The target is a bacterial glyoxalase.

Target sequence (residues cited without a prefix): MTSDQAALRGKATELFAGVPVRDLDVSLPWYEKLLGASPAFYPNESEAVWALADHRWLYLIVDPARAGGTIQTIICDDLEVLIADIEARGLSFQREERPAEGVRKVMYDDPDGNEIGLGRVPAA

Starting antibody Fv (heavy chain H: and light chain L:, each numbered sequentially): VH: EVQLVESGGGLVQPGRSLRLSCAASGFTFSDHFMHWARQVPGKGLEWVSGISGSSGRIEYADSVKGRFAMSRDNAKNSLYLEMNSLRTEDTALYYCAKLELPSLRNLVPSDNVWGQGTTVTVSS VL: DIQMTQSPSSLSASVGDRVTITCRASQSISRLLSWYQQKPGKAPKLLINSATTLQSGVPPWFSGSGSGTDFTLTISSLQPEDFATYYCQQYFSNSRTFGQGTKVEIK

Backbone model:
Amino acid sequence: MTSDQAALRGKATELFAGVPVRDLDVSLPWYEKLLGASPAFYPNESEAVWALADHRWLYLIVDPARAGGTIQTIICDDLEVLIADIEARGLSFQREERPAEGVRKVMYDDPDGNEIGLGRVPAA
Amino acid sequence: EVQLVESGGGLVQPGRSLRLSCAASGFTFSDHFMHWARQVPGKGLEWVSGISGSSGRIEYADSVKGRFAMSRDNAKNSLYLEMNSLRTEDTALYYCAKLELPSLRNLVPSDNVWGQGTTVTVSS
Amino acid sequence: DIQMTQSPSSLSASVGDRVTITCRASQSISRLLSWYQQKPGKAPKLLINSATTLQSGVPPWFSGSGSGTDFTLTISSLQPEDFATYYCQQYFSNSRTFGQGTKVEIK
């Protein structure tokens, strides 16, 4: 056997990025405005799941002890179009950074204080 | 032991209404999504509708949307399906079901539970 | 609603045969697909969740594969208790459509 160790790189098949919230009924409308879609499915009463892309998922989970404690950063195509569409749905970002040429990140704070960043980086 | 017992089926003319009930026992009813499904004898299963524990989320198959209304009474551990404007193609054995999905805390769901069904016949 | 198309609609097989049943979704559903077994007069039984994961107590001669739009249930060596109708179900959307079923009959 030529393989003598396994690493998570190359073995991971899905990523579910978790966002803890206090009350799903409060958070769902906010995330529907941000993401522009209803959840793909609800595993149970306390979880809601969106597909951001193949194998890349964002989910809400009711967990009051952790609520507001996360930062997520999503790198996007067409960031400026997305910001405009989000604003048309009723949300505005709270903060913006332009740390380098062609790099932009905007930050949205959810009802519990979780930070959801949308960013772009220069194409290669 | 988890049990689901449907009732309220019968013979009814097209255009009329019927209400199905499902009595649940052996689990914390209010914590779970509940579902109706149906099956024409000798034919396939069709998912009809689903309702969240709080009744905050209710979904219907396209074939019944606008005609059927699903509800629950958590104090009575009971699930209901109001079937209006019945058509001959609604003739089926109707099941109440507890259908579990993988949660992001529990990646292998428990087994699903189905009732024995109640027959609805829509005929002149 | 997402359409789920199974094939074949029915098949005849002998004990020990390898059986494959396919399910095609009208759009990508990732791996969000379940397989059910239903015997006459009985409620459906969940065999496989997430396209590939066997439920507790399901025999090891069942397996599932696929992602996206094309999925397969394989029974590697058919047993007498496996003559039944098999359904796929998608749960990618809140509308949880079933395939039309595949009846596996004794030859």

All structures and binding effects described here are computed predictions, not experimental findings.

## Design 1: H:R57W+H:S103Y

H:R57 in CDR-H2 lies against Y42 and hydrogen bonds to it, while H:S103 in CDR-H3 only grazes P43, N44 and E47. After both substitutions, the binder is predicted to hold the target more loosely than the starting design, which remains the running best. Neither new residue can be placed reliably. The bulky rings may be hard to accommodate, but their effects cannot be separated.

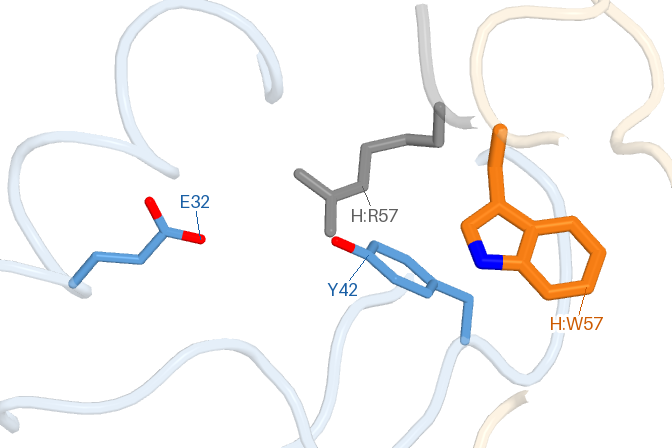
H:R57W near E32 and Y42, with the old side chain gray, the new one orange and target residues blue. In every panel, a dashed line is a polar contact in that particular model; a bond that most other predictions lack is treated as absent in the text.

## Design 2: H:L104I+L:N94P

H:L104 in CDR-H3 contacts F16 and Y59 and makes a backbone hydrogen bond to E47. L:N94 in CDR-L3 touches Y42 and pairs its backbone with that of A40. With both substitutions present, predicted binding is greatly enhanced, and the pair is carried forward.

H:I104 keeps the leucine's contacts and adds packing against F41, P43, E47 and V49, suggesting that its branching better fits this largely hydrophobic patch. L:P94, which has no backbone NH, loses the bond to A40. Elsewhere, H:L101 gains a backbone hydrogen bond with P43, and L:Y91 meets F41.

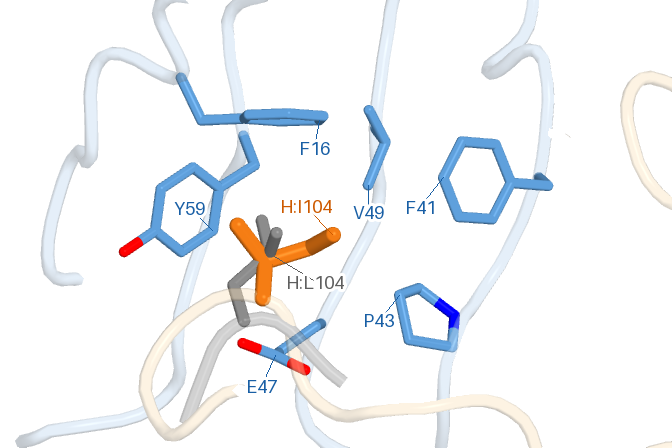
H:L104I with target residues F16, F41, P43, E47, V49 and Y59.

## Design 3: L:P94N

This substitution restores asparagine in place of L:P94, which only brushes A40. Once it is introduced, the modelled interaction persists essentially unaltered, and the running best keeps proline. L:N94 rests against Y42 without evident benefit, which points to H:L104I as the source of the preceding gain.

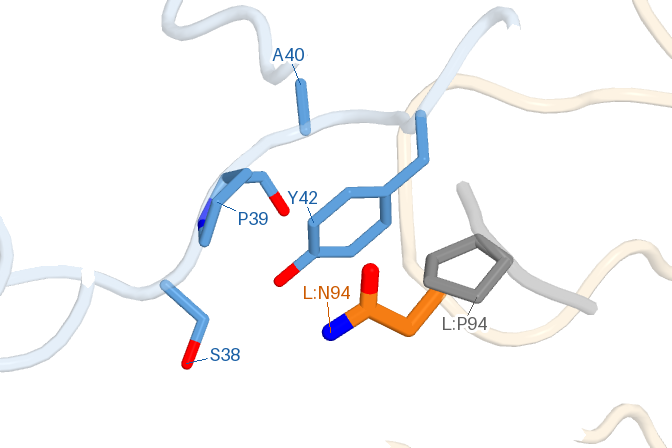
L:P94N with target residues S38, P39, A40 and Y42.

## Design 4: H:S103N

In the running best, H:S103 hydrogen bonds to E47. After H:S103N, the binder is expected to hold the target far more loosely, so serine stays. Asparagine loses the bond and makes only marginal contact with P43, N44 and E47. A short hydroxyl probably meets the carboxylate in a geometry that the longer amide cannot reproduce.

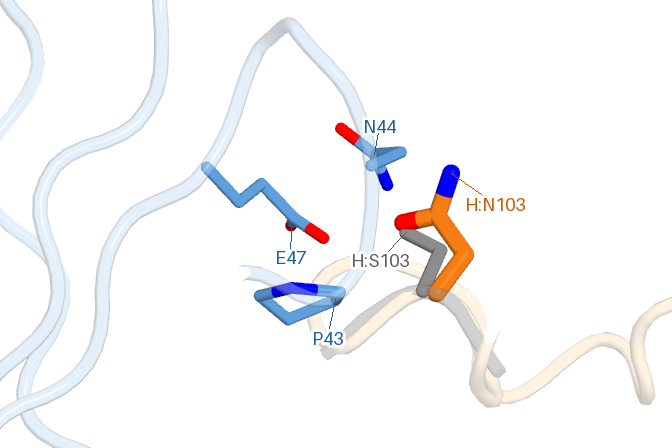
H:S103N with target residues P43, N44 and E47.

## Design 5: L:R31S

L:R31 in CDR-L1 lies against E14. In the presence of L:R31S, computed binding appears unaffected, and the substitution is not retained. Serine makes no lasting target contact, so the arginine's contact seems to contribute little despite the opposite charges.

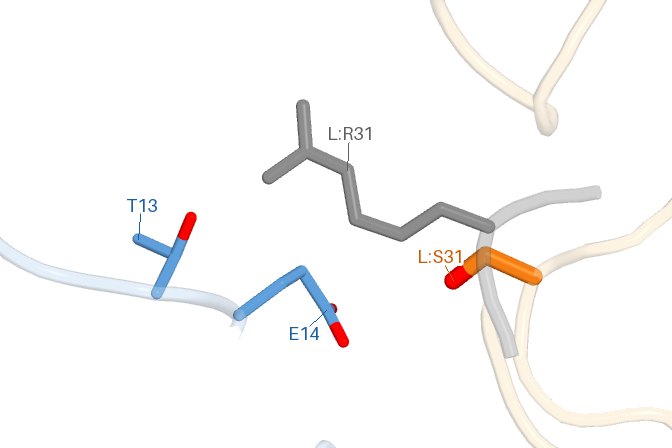
L:R31S with target residues T13 and E14.

## Design 6: H:G53A+L:S30K

H:G53 in CDR-H2 makes a backbone hydrogen bond to E45, and L:S30 in CDR-L1 sits against W57. Once both substitutions are introduced, the predicted interaction weakens sharply, and neither is kept. The placement of both new residues is uncertain. Each enlarges a small interface residue, so crowding is plausible at either site.

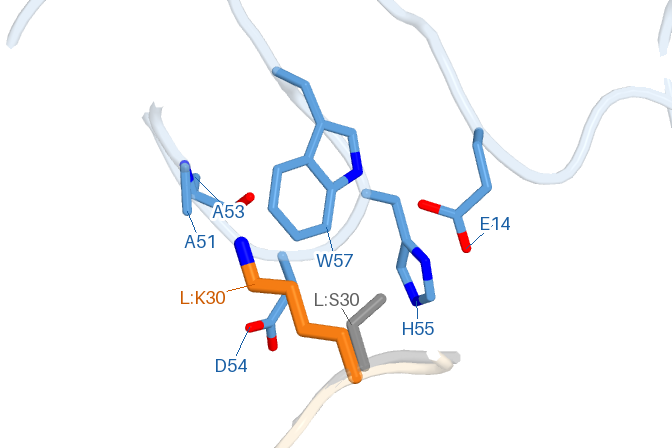
L:S30K, overlaid on the earlier design's pose, with nearby target residues including E14, D54 and W57.

## Design 7: L:S30L

Here L:S30, the neighbor of W57, is replaced alone. After L:S30L, the modelled binder holds the target more loosely than the running best does, and serine is retained. Leucine still touches W57, but L:L32 loses contact with W57, L:Y91 with F41 and H:I104 with V49. The larger side chain probably nudges the binder away from its other packing partners.

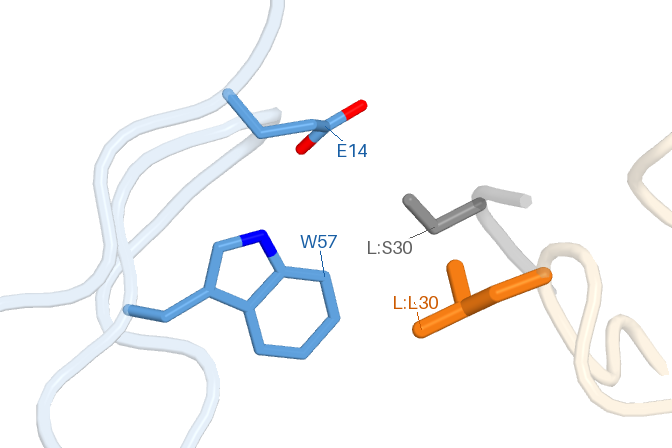
L:S30L with target residues E14 and W57.

## Design 8: L:F92E

L:F92 in CDR-L3 also rests against W57. With L:F92E present, predicted binding is essentially unaffected, and phenylalanine stays. Glutamate only skims A40 and A51, while H:R57 switches its salt bridge from E45 to E32 and gains a hydrogen bond to Y42. Either the aromatic contact is dispensable or these polar changes offset its loss.

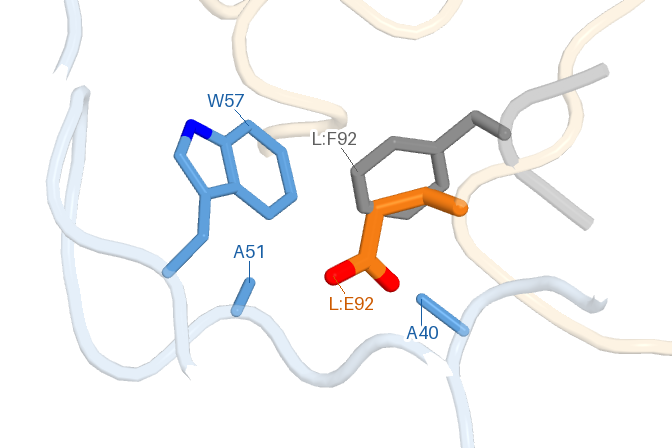
L:F92E with target residues A40, A51 and W57.

## Design 9: H:P102S

H:P102 in CDR-H3 has only glancing contact with P43. Once H:P102S is introduced, the computed interaction weakens, so proline is kept. Serine touches P43 just as lightly, and the contacts do not explain the loss. Proline's restricted backbone may help hold the loop in shape.

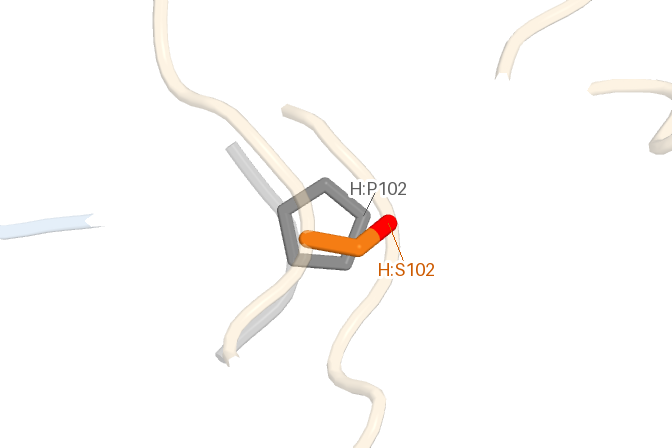
H:P102S, with no target residue close enough to be drawn.

## Design 10: H:I104K

H:I104 sits among F16, F41, P43, V49 and Y59, and both touches E47 and makes a backbone hydrogen bond to it. After H:I104K, the binder is predicted to grip the target far more loosely, and isoleucine stays. No reliable bound arrangement emerges for lysine. Burying its positive charge among nonpolar side chains is probably too costly, even with E47 nearby.

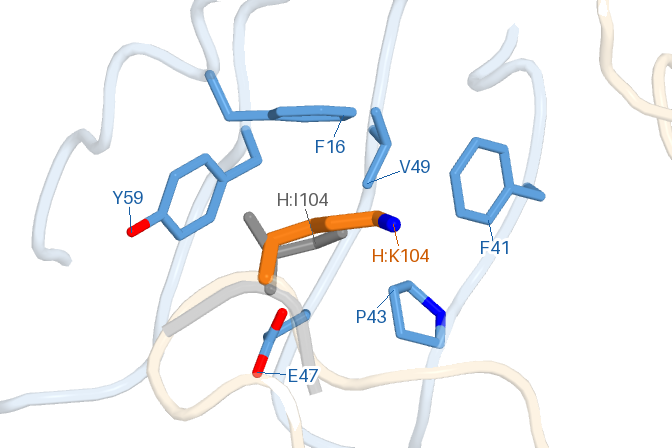
H:I104K with target residues F16, F41, P43, E47, V49 and Y59.

## Design 11: H:S52K

H:S52 in CDR-H2 scarcely reaches E45. In the presence of H:S52K, modelled binding appears enhanced, and this design becomes the running best.

Lysine forms salt bridges with D25 and E45 and lies along L28 and Y42. Nearby, H:S54 gains hydrogen bonds to D25 and E45, while H:R57 gives up its Y42 packing and its E45 salt bridge. A long, positive side chain likely suits this site because it can span the gap to both acidic residues.

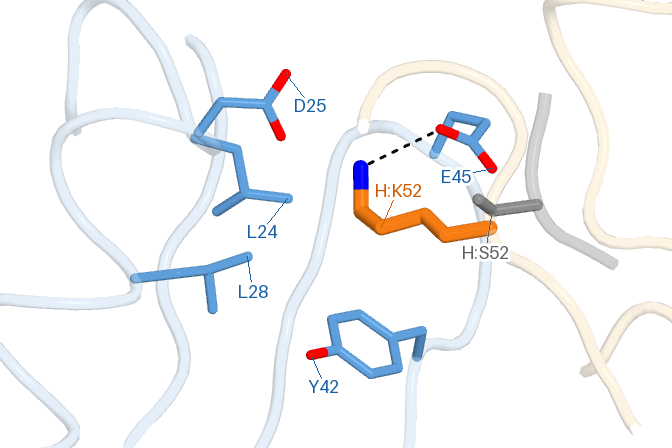
H:S52K with target residues L24, D25, L28, Y42 and E45.

## Design 12: H:S103N

H:S103 still hydrogen bonds to E47, and its replacement now accompanies H:K52. Once H:S103N is introduced, the predicted interaction weakens greatly, and serine again stays. Asparagine bonds to N44 instead, while the H:S54 bond to D25 and the H:L101 backbone bond with P43 disappear. A new hydrogen bond apparently cannot make up for disturbing the arrangement that serine supports.

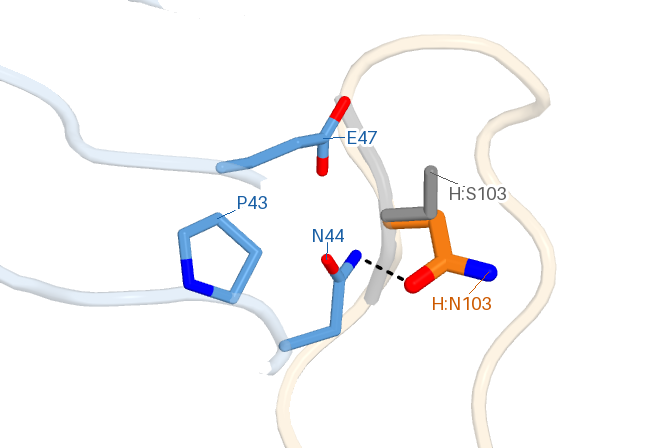
H:S103N beside target residues P43, N44 and E47.

## Design 13: H:F33W

H:F33 in CDR-H1 contacts Y42 and E45. After H:F33W, the binder is expected to hold the target more tightly than the running best does, and the substitution is carried forward.

Tryptophan keeps only the Y42 contact. H:K52 shifts its packing from Y42 to E45, and H:S54 loses a hydrogen bond to E45. The broader indole ring may cover Y42 more effectively, although the contacts alone do not establish this.

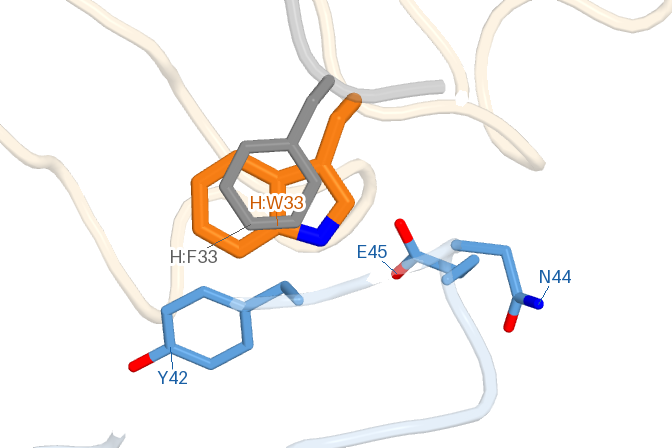
H:F33W with target residues Y42, N44 and E45.

## Design 14: H:S54D+H:E100V

H:S54 in CDR-H2 hydrogen bonds to D25, and H:E100 in CDR-H3 just brushes P43. With both substitutions present, computed binding is greatly diminished, and the pair is discarded.

H:D54 places a negative charge beside D25, and H:V100 has no stable target contact. H:K52 loses its packing against L24 and E45, although H:W33 gains a backbone hydrogen bond to E45 and H:I104 gains packing against E47. Repulsion from D25 is a plausible cause, but the valine may also contribute.

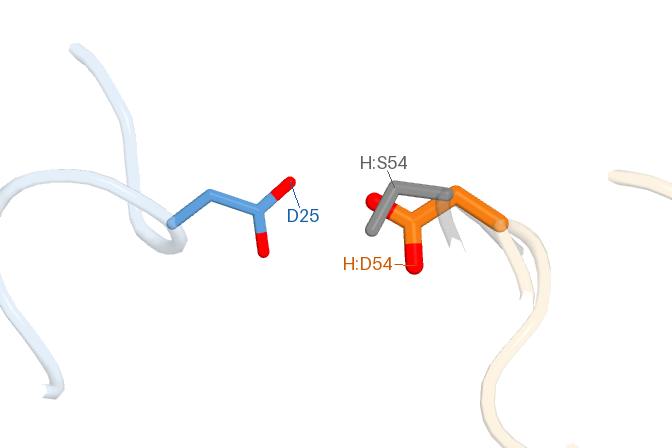
H:S54D with target residue D25.

## Design 15: H:I104L

This substitution restores leucine in place of H:I104, which contacts F16, F41, P43, V49 and Y59. Once it is introduced, the modelled interaction weakens, so isoleucine is retained. Leucine keeps F16, Y59 and the backbone bond to E47 but loses F41, P43 and V49. Since the two residues are isomers, shape is the likely difference.

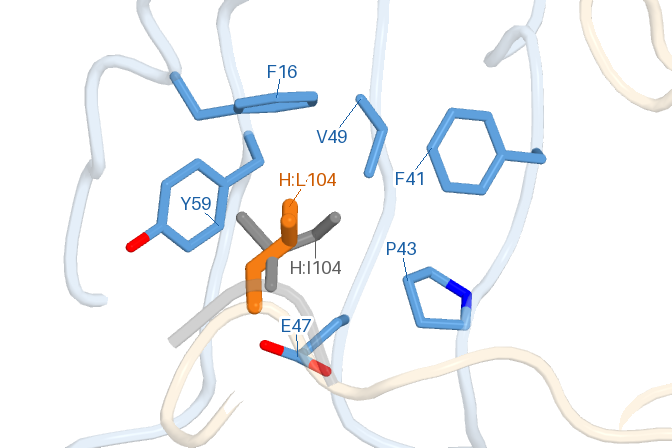
H:I104L with target residues F16, F41, P43, E47, V49 and Y59.

## Overall best design

Design 13 is the overall best and carries H:F33W+H:S52K+H:L104I+L:N94P. It is predicted to bind far better than the starting design, and its interface is modelled with confidence.

Final sequence: VH: EVQLVESGGGLVQPGRSLRLSCAASGFTFSDHWMHWARQVPGKGLEWVSGIKGSSGRIEYADSVKGRFAMSRDNAKNSLYLEMNSLRTEDTALYYCAKLELPSIRNLVPSDNVWGQGTTVTVSS VL: DIQMTQSPSSLSASVGDRVTITCRASQSISRLLSWYQQKPGKAPKLLINSATTLQSGVPPWFSGSGSGTDFTLTISSLQPEDFATYYCQQYFSPSRTFGQGTKVEIK

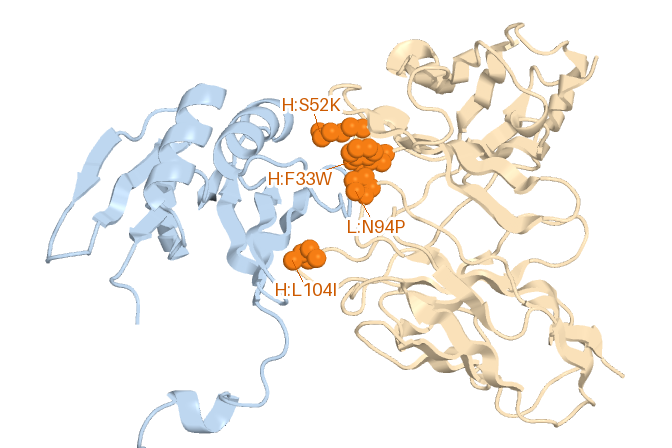
The final complex, with the target pale blue, the binder pale orange and side chains that differ from the start as orange spheres.

## What the target wants from a binder

The predictions favor isoleucine at H:104, filling the patch formed by F16, F41, P43, V49 and Y59. They also favor keeping H:P102 and a small hydroxyl at H:103 to bond with E47. In the same loop, H:L101 engages F41 and P43 and H:R105 forms a salt bridge with D63, though neither is varied here.

Around D25, Y42 and E45, the predictions favor lysine at H:52 to bridge the acidic residues and tryptophan at H:33 against the tyrosine, with H:G53 and H:S54 supplying hydrogen bonds. The light chain covers F41 and W57, where a small residue at L:30 is preferred. L:31, L:92 and L:94 tolerate the single substitutions tried.

The predictions disfavor lysine or leucine at H:104, larger side chains at H:103 or L:30, and serine in place of H:P102. Negative charge beside D25 is probably also best avoided, although that evidence comes only from a paired substitution.